Client: The target is large ribosomal subunit protein uL14c, from Viridiplantae.

Its sequence is: MIQPQTHLNVADNSGARELMCIQIIGASNRRYAHIGDIIVAVIKEAVPNMPLERSEVVRAVIVRTRKELKRDNGMIIRYDDNAAVVIDQEGNPKGTRIFGAIPRELRQFNFTKIVSLAPEVL

The starting minibinder is: DITPFEFLINFLRSRGWTPIKEEDKPKKNYAEVEARRGKYVVKAYAAILEGKLFVSLLVERQDHQ

This is the structural model for those sequences.
């Protein structure tokens, strides 16, 4: 379950390593972020000597959750972590590479560039 | 205009909370405050992104004393 103050891994090479969720954008009646939701987050850990720094506030999209996902074919999918990709105001990834597996549902949510950069789309 | 830190401090003190830990990053439009009120602790975070203020508060009760 991803909610305000949940810590997230970063699944890209933007320079951020860990985020903390501050607020979920556009989730009017929901208390939890799901795959494809955009959050406002603060960087808690960052790679040294890169443009993104600790305590910097960014937008990010949720690309993995520990919460079970049930697909129409009865398949149940769980990821090992909660992870996000850092994005700009227009929804484009700030990094150039995506790490780890991400769900194909992100294409349906119009994050096609993120999907195209991912090594595995499940 | 009010900074994220000024907002948190004004808000928390006006409601009787006593800050116990503070981190103010004004150049990054970000602040953290932890405060106590009796047996309760609040963890508060505030940020400004693209001109809009975002705030998160989580209240926890300390164990019995």
């Amino acid at each position: 379950m991803i909610q305000p103050q949940t810590h997230l891994n970063v699944a890209d090479n933007s320079g951020a390593r860990e985020l903390m969720c501050i607020q979920i954008i556009g989730a009017s009646n929901r208390r939890y972020a799901h795959i494809g939701d955009i959050i406002v987050a603060v960087i808690k850990e960052a790679v040294p000597n890169m443009p993104l720094e600790r305590s910097e506030v960014v937008r990010a999209v949720i690309v993995r959750t520990r919460k079970e996902l049930k697909r129409d074919n009865g398949m149940i999918i769980r990821y090992d972590d909660n992870a996000a990709v850092v994005i700009d105001q227009e929804g484009n990834p700030k990094g150039t590479r995506i790490f780890g597996a991400i769900p194909r549902e992100l294409r349906q949510f119009n994050f096609t560039k993120i999907v195209s950069l991912a090594p595995e789309v499940l | 205009d009010i900074t994220p830190f000024e907002f948190l401090i004004n808000f928390l003190r006006s409601r009787g909370w006593t800050p116990i830990k503070e981190e103010d990053k004004p150049k990054k439009n970000y602040a953290e405050v932890e405060a106590r009120r009796g047996k309760y602790v609040v963890k508060a975070y505030a940020a400004i992104l693209e001109g809009k203020l975002f705030v998160s508060l989580l209240v926890e009760r300390q164990d019995h004393q």

Consultant: All structures and outcomes here are computed rather than measured, with changes in binding judged by how a structure prediction model scores each variant's interface.

Client: What happens with the binder edits E23->D in strand 1 and L49->Y in strand 3?

Consultant: The variant is inferior to the start by the score. Binder E23 forms a salt bridge with target R54, which the shorter aspartate loses. The tyrosine keeps the leucine's contacts with target V40 and V57 and adds V58 and R59. The lost bridge may outweigh those additions, but the two effects cannot be separated.

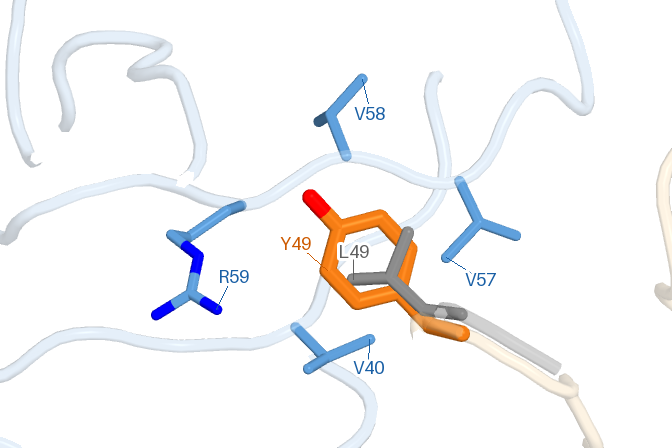
Binder edit L49->Y is shown with the old side chain in gray, the new one in orange, and target V40, V57, V58 and R59 in blue. Here and below, any dashes link polar atoms that lie close in one sampled model; the text counts only contacts that most of the models share.

Client: What about E23->M with Y45->Q in strand 3?

Consultant: By the score, this is also inferior to the start. The model cannot place the binder reliably, so the new contacts are unknown. Methionine has no charge to pair with target R54, and glutamine lacks the ring that binder Y45 lays against target Q5 and M20. Either could matter.

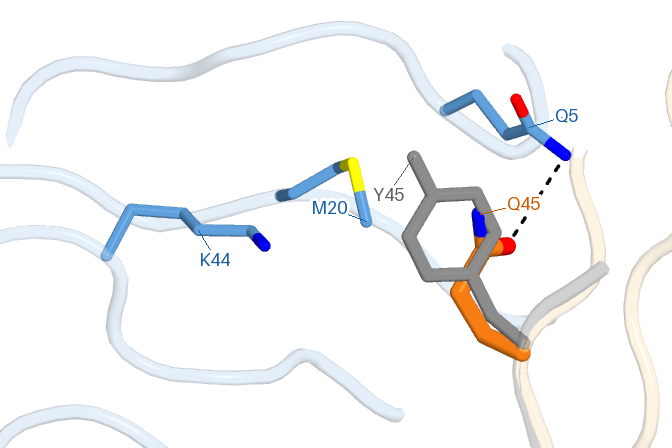
Binder edit Y45->Q is shown with target Q5, M20 and K44.

Client: And A47->V in strand 3 with F54->I in strand 4?

Consultant: That pair is far inferior by the score. In the start, binder A47 touches target V57, while binder F54 rests against target Q23 and V40. The variant has no dependable placement. Valine may crowd a tight spot, or isoleucine may be a poor substitute for the flat ring.

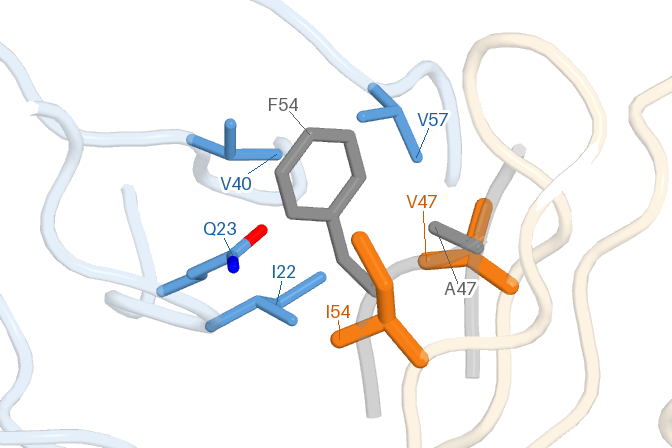
Binder edits F54->I and A47->V appear with target I22, Q23, V40 and V57.

Client: How does S56->M in strand 4 fare?

Consultant: It is inferior by the score. Binder S56 hydrogen-bonds to target Q5 and sits against I22. Methionine removes the hydroxyl and adds bulk, either of which could explain why the model becomes unsure where the binder goes.

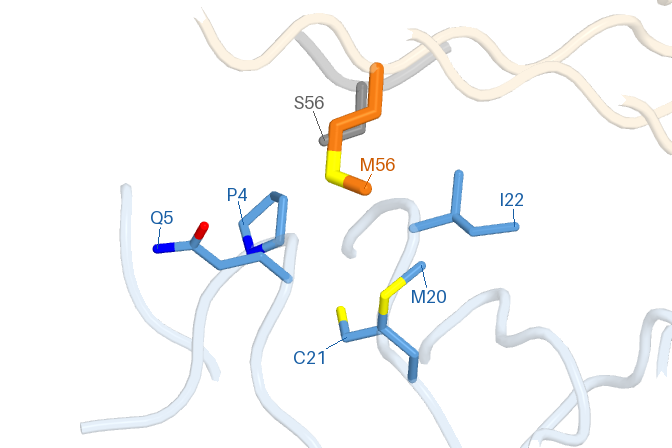
Binder edit S56->M is drawn with target P4, Q5, M20, C21 and I22.

Client: What does F54->L do alone?

Consultant: It leaves the design far inferior to the start by the score, with no trustworthy docking. Leucine is still hydrophobic, so the patch at target Q23 and V40 seems to need the size or shape of phenylalanine. Losing that ring may also account for the earlier isoleucine result.

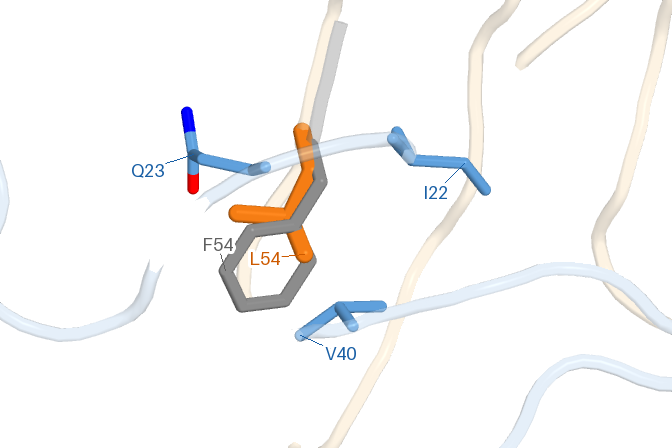
Binder edit F54->L is shown with target I22, Q23 and V40.

Client: Suppose A47->R comes with L58->H in strand 4.

Consultant: The result is far inferior by the score. The original residues touch target V57 and Q5, respectively, but the variant's arrangement is too uncertain to read. A long, charged arginine plausibly fits badly where alanine meets a valine, though histidine may contribute too.

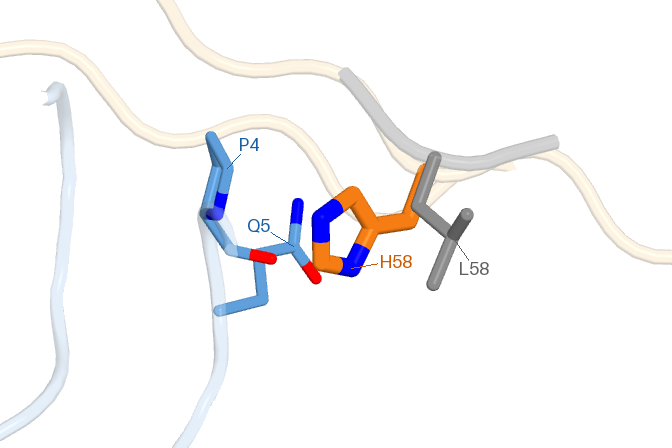
Binder edit L58->H appears with target P4 and Q5, with the variant laid onto the earlier design's pose.

Client: What about Y45->F with A47->M?

Consultant: This variant is far inferior by the score, so the start remains the best design so far. No reliable complex emerges. Phenylalanine keeps a ring like the one that meets target Q5 and M20 but drops the hydroxyl, while methionine adds bulk at the position facing target V57. Crowding is again plausible, but no variant isolates it.

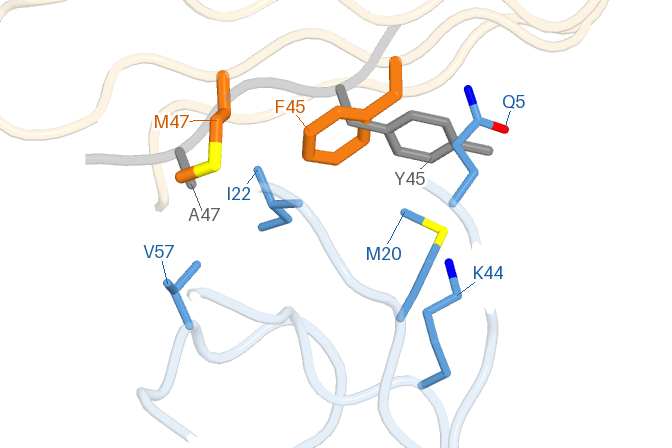
Binder edits Y45->F and A47->M are drawn with target Q5, M20, I22, K44 and V57.

Client: How about F11->L in helix 1 with K25->E in strand 1?

Consultant: This one is superior by the score and becomes the best design so far, so both edits carry forward. Binder position 11 has no consistent contact with the target before or after, and position 25 touches target S55 either way. The contacts do not explain the gain, and neither edit can take the credit alone.

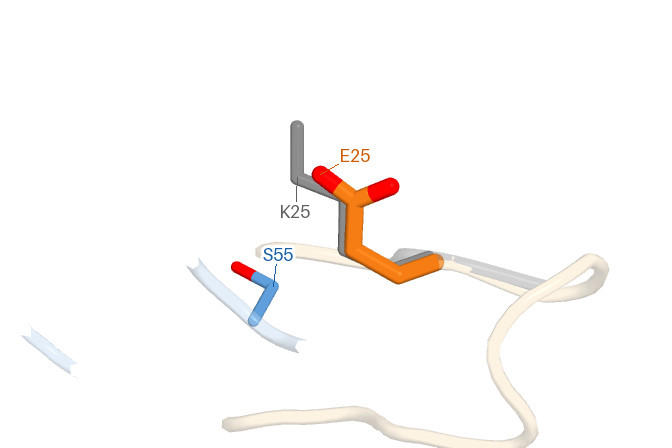
Binder edit K25->E is shown with target S55.

Client: On that design, what does L58->K do?

Consultant: By the score it is superior, and it joins F11->L and K25->E in the best design so far. Lysine lies against target Q5 as leucine does, so no new partner at this position explains the gain. Its long chain and polar tip may suit a neighbouring glutamine better than a purely hydrophobic group.

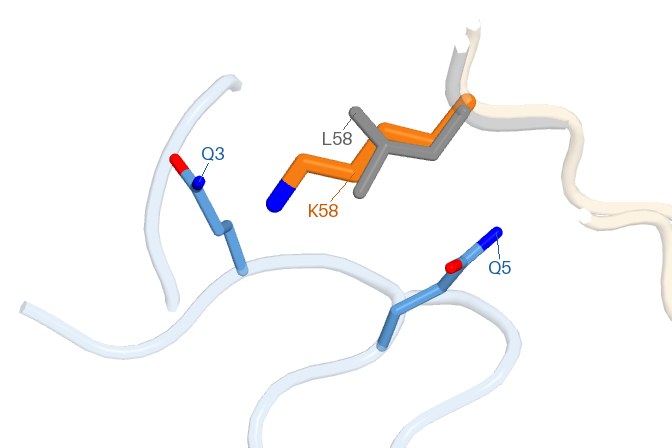
Binder edit L58->K appears with target Q3 and Q5.

Client: What comes of L49->D with E50->I in the adjoining loop?

Consultant: The pair is inferior by the score to the best design so far. Binder L49 touches target V40 and V57, while binder E50 forms a salt bridge with target R59 and touches Q89. Aspartate takes over the bridge and keeps V40 but loses V57, and isoleucine rests against R59 and Q89. Relocating the bridge may not make up for the lost hydrophobic contact.

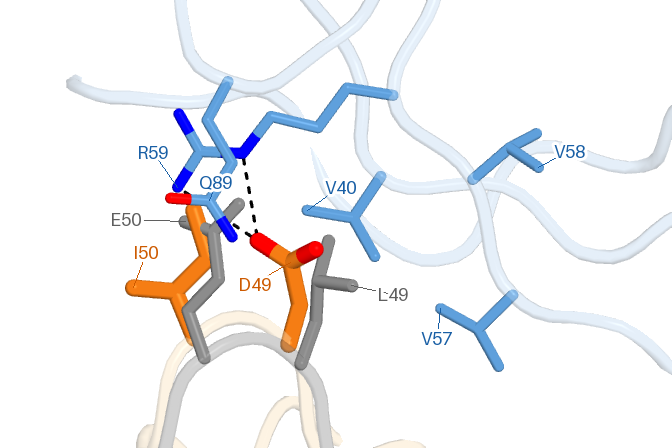
Binder edits L49->D and E50->I are shown with target V40, V57, V58, R59 and Q89.

Client: And S56->G?

Consultant: It is far inferior by the score, and the binder's position becomes uncertain. Glycine has no side chain to hydrogen-bond with target Q5 or touch I22, and it can destabilize a strand. Since methionine also loses ground, this site seems to favor a small polar side chain.

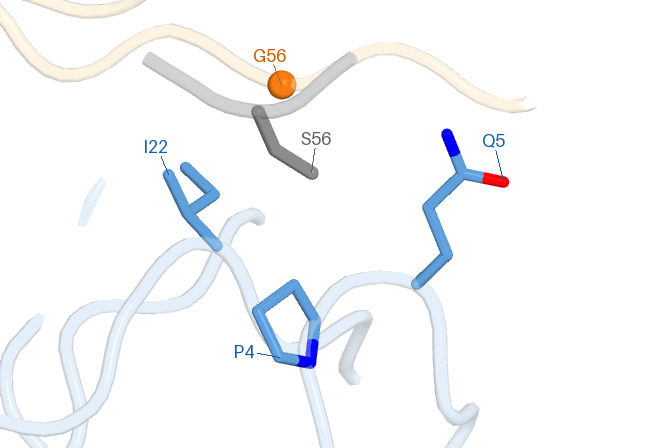
Binder edit S56->G is drawn with target P4, Q5 and I22.

Client: How does L49->S compare?

Consultant: By the score, it is far inferior to the best design so far. Serine keeps the contact with target V40 and hydrogen-bonds to R59, but gives up V57. Elsewhere, binder E50 and F54 gain contacts with target R59 and I25, respectively, while binder Y30 loses a hydrogen bond to target K44. As with aspartate, a polar link seems a poor trade for leucine's coverage of both valines.

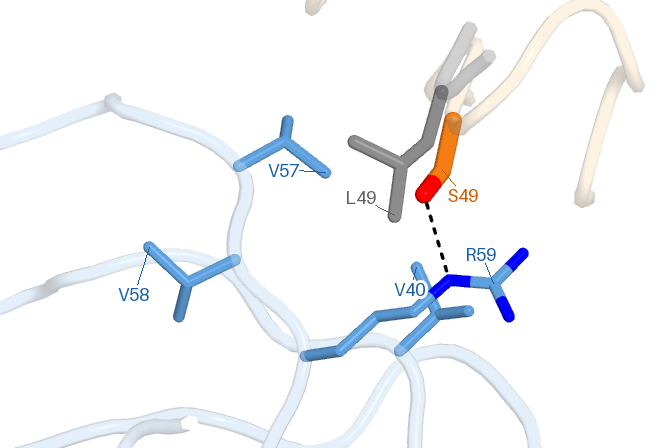
Binder edit L49->S appears with target V40, V57, V58 and R59.

Client: What about K28->Y, in a loop, together with K58->E?

Consultant: That variant is inferior by the score. Binder K28 makes a salt bridge with target E53 and a hydrogen bond to the backbone of R54. Tyrosine loses both, although it hydrogen-bonds to E53, stays against S55 and reaches E56. Binder E23 and Y30 also lose their contacts with target S55, while binder E58 still touches target Q5. The lost bridge is a reasonable suspect, but the charge reversal could matter too.

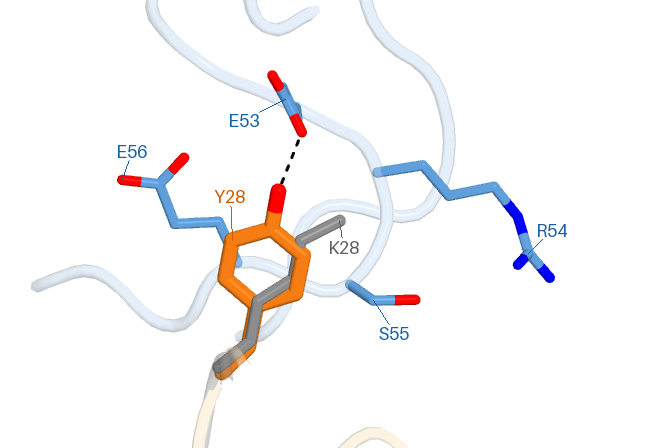
Binder edit K28->Y is shown with target E53, R54, S55 and E56.

Client: What happens with K43->R in strand 3?

Consultant: It is about level by the score, and the edit is not kept. Both residues make a backbone hydrogen bond to target Q5, which probably explains why exchanging one positive side chain for another changes little.

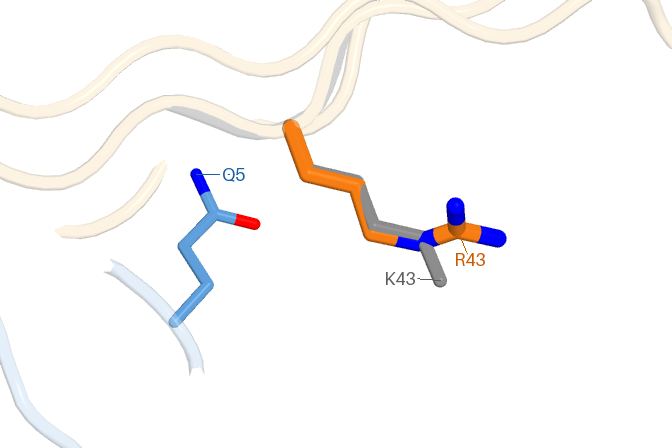
Binder edit K43->R is drawn with target Q5.

Client: And E23->K with Y30->R in strand 2?

Consultant: Together they are far inferior by the score, and the model finds no convincing placement. In the best design so far, binder E23 pairs with target R54 and hydrogen-bonds to S55. Binder Y30 covers target I22, V42, S55 and V57 and hydrogen-bonds to K44. The new positive charges could repel R54 and K44, and losing the ring may leave a largely hydrophobic patch poorly covered. Each edit's share is unknown.

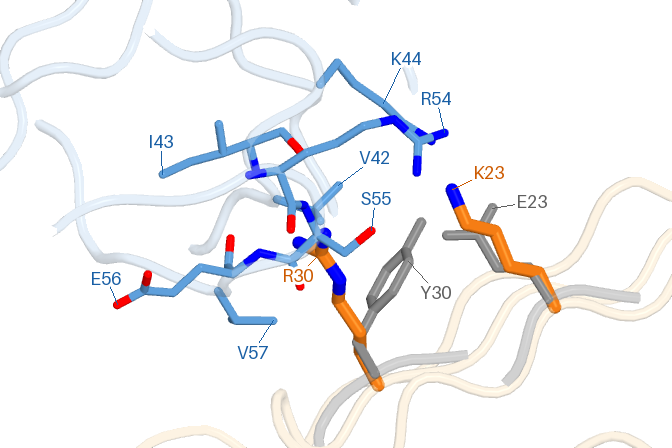
Binder edits Y30->R and E23->K appear with target V42, K44, R54, S55 and V57, with the variant laid onto the earlier design's pose.

Client: What does Y45->R do?

Consultant: It is far inferior by the score. Arginine keeps the tyrosine's contacts with target Q5 and M20 and adds a hydrogen bond to Q5, but it brings positive charge close to target K44. Binder Y30 also loses its hydrogen bond to K44 and its contact with target S55. Repulsion may be unsettling the neighbouring interactions.

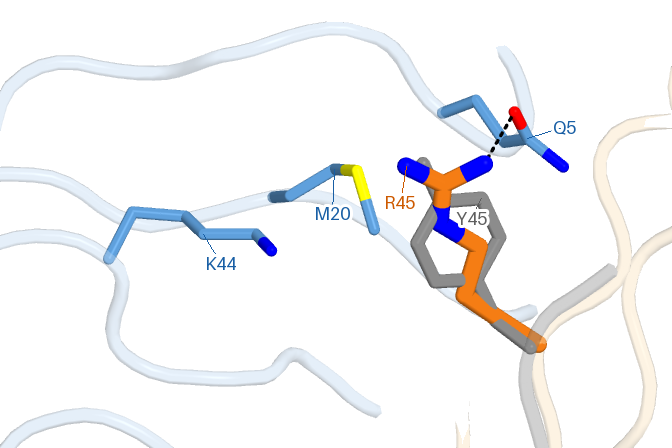
Binder edit Y45->R is shown with target Q5, M20 and K44.

Client: Which design is best overall?

Consultant: The one carrying F11->L, K25->E and L58->K. It is far superior to the start by the score, and its interface is predicted with confidence, though whether it really binds is unknown.

Its sequence is: DITPFEFLINLLRSRGWTPIKEEDEPKKNYAEVEARRGKYVVKAYAAILEGKLFVSLKVERQDHQ

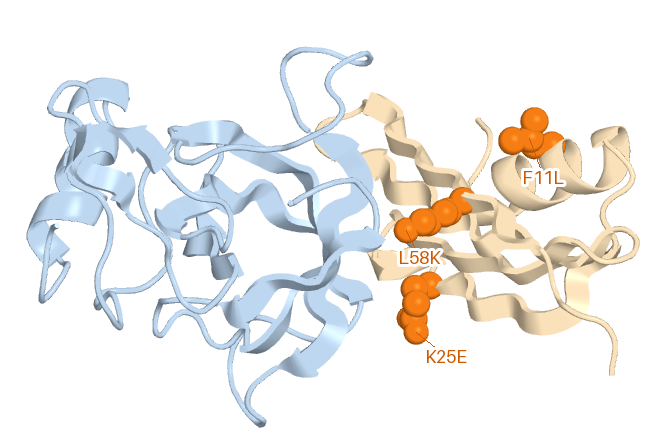
The whole final complex is shown with the target in pale blue, the binder in pale orange, and the side chains that differ from the start as orange spheres.

Client: So what does this target want from a binder?

Consultant: The predictions favor strands that cover target M20, I22, V40, V42 and V57, with aromatic side chains at binder positions 30, 45 and 54 and leucine at 49. Among these, they favor serine at 56 for its hydrogen bond to target Q5, and probably a small residue at 47. The evidence for positions 30 and 47 comes only from paired edits.

Around that patch, the favored design matches charges: binder E23, E32 and E50 meet target R54, K44 and R59, and binder K28 meets target E53, though no single edit tests these bridges. Binder K43 and V55 supply backbone hydrogen bonds to target Q5 and Q23. The predictions also prefer lysine to leucine at binder position 58, and favor L11 and E25 as a pair.

They disfavor replacing the binder's F54 ring with an aliphatic chain, putting a small polar residue at 49, using glycine or methionine at 56, and placing arginine at 45 beside target K44.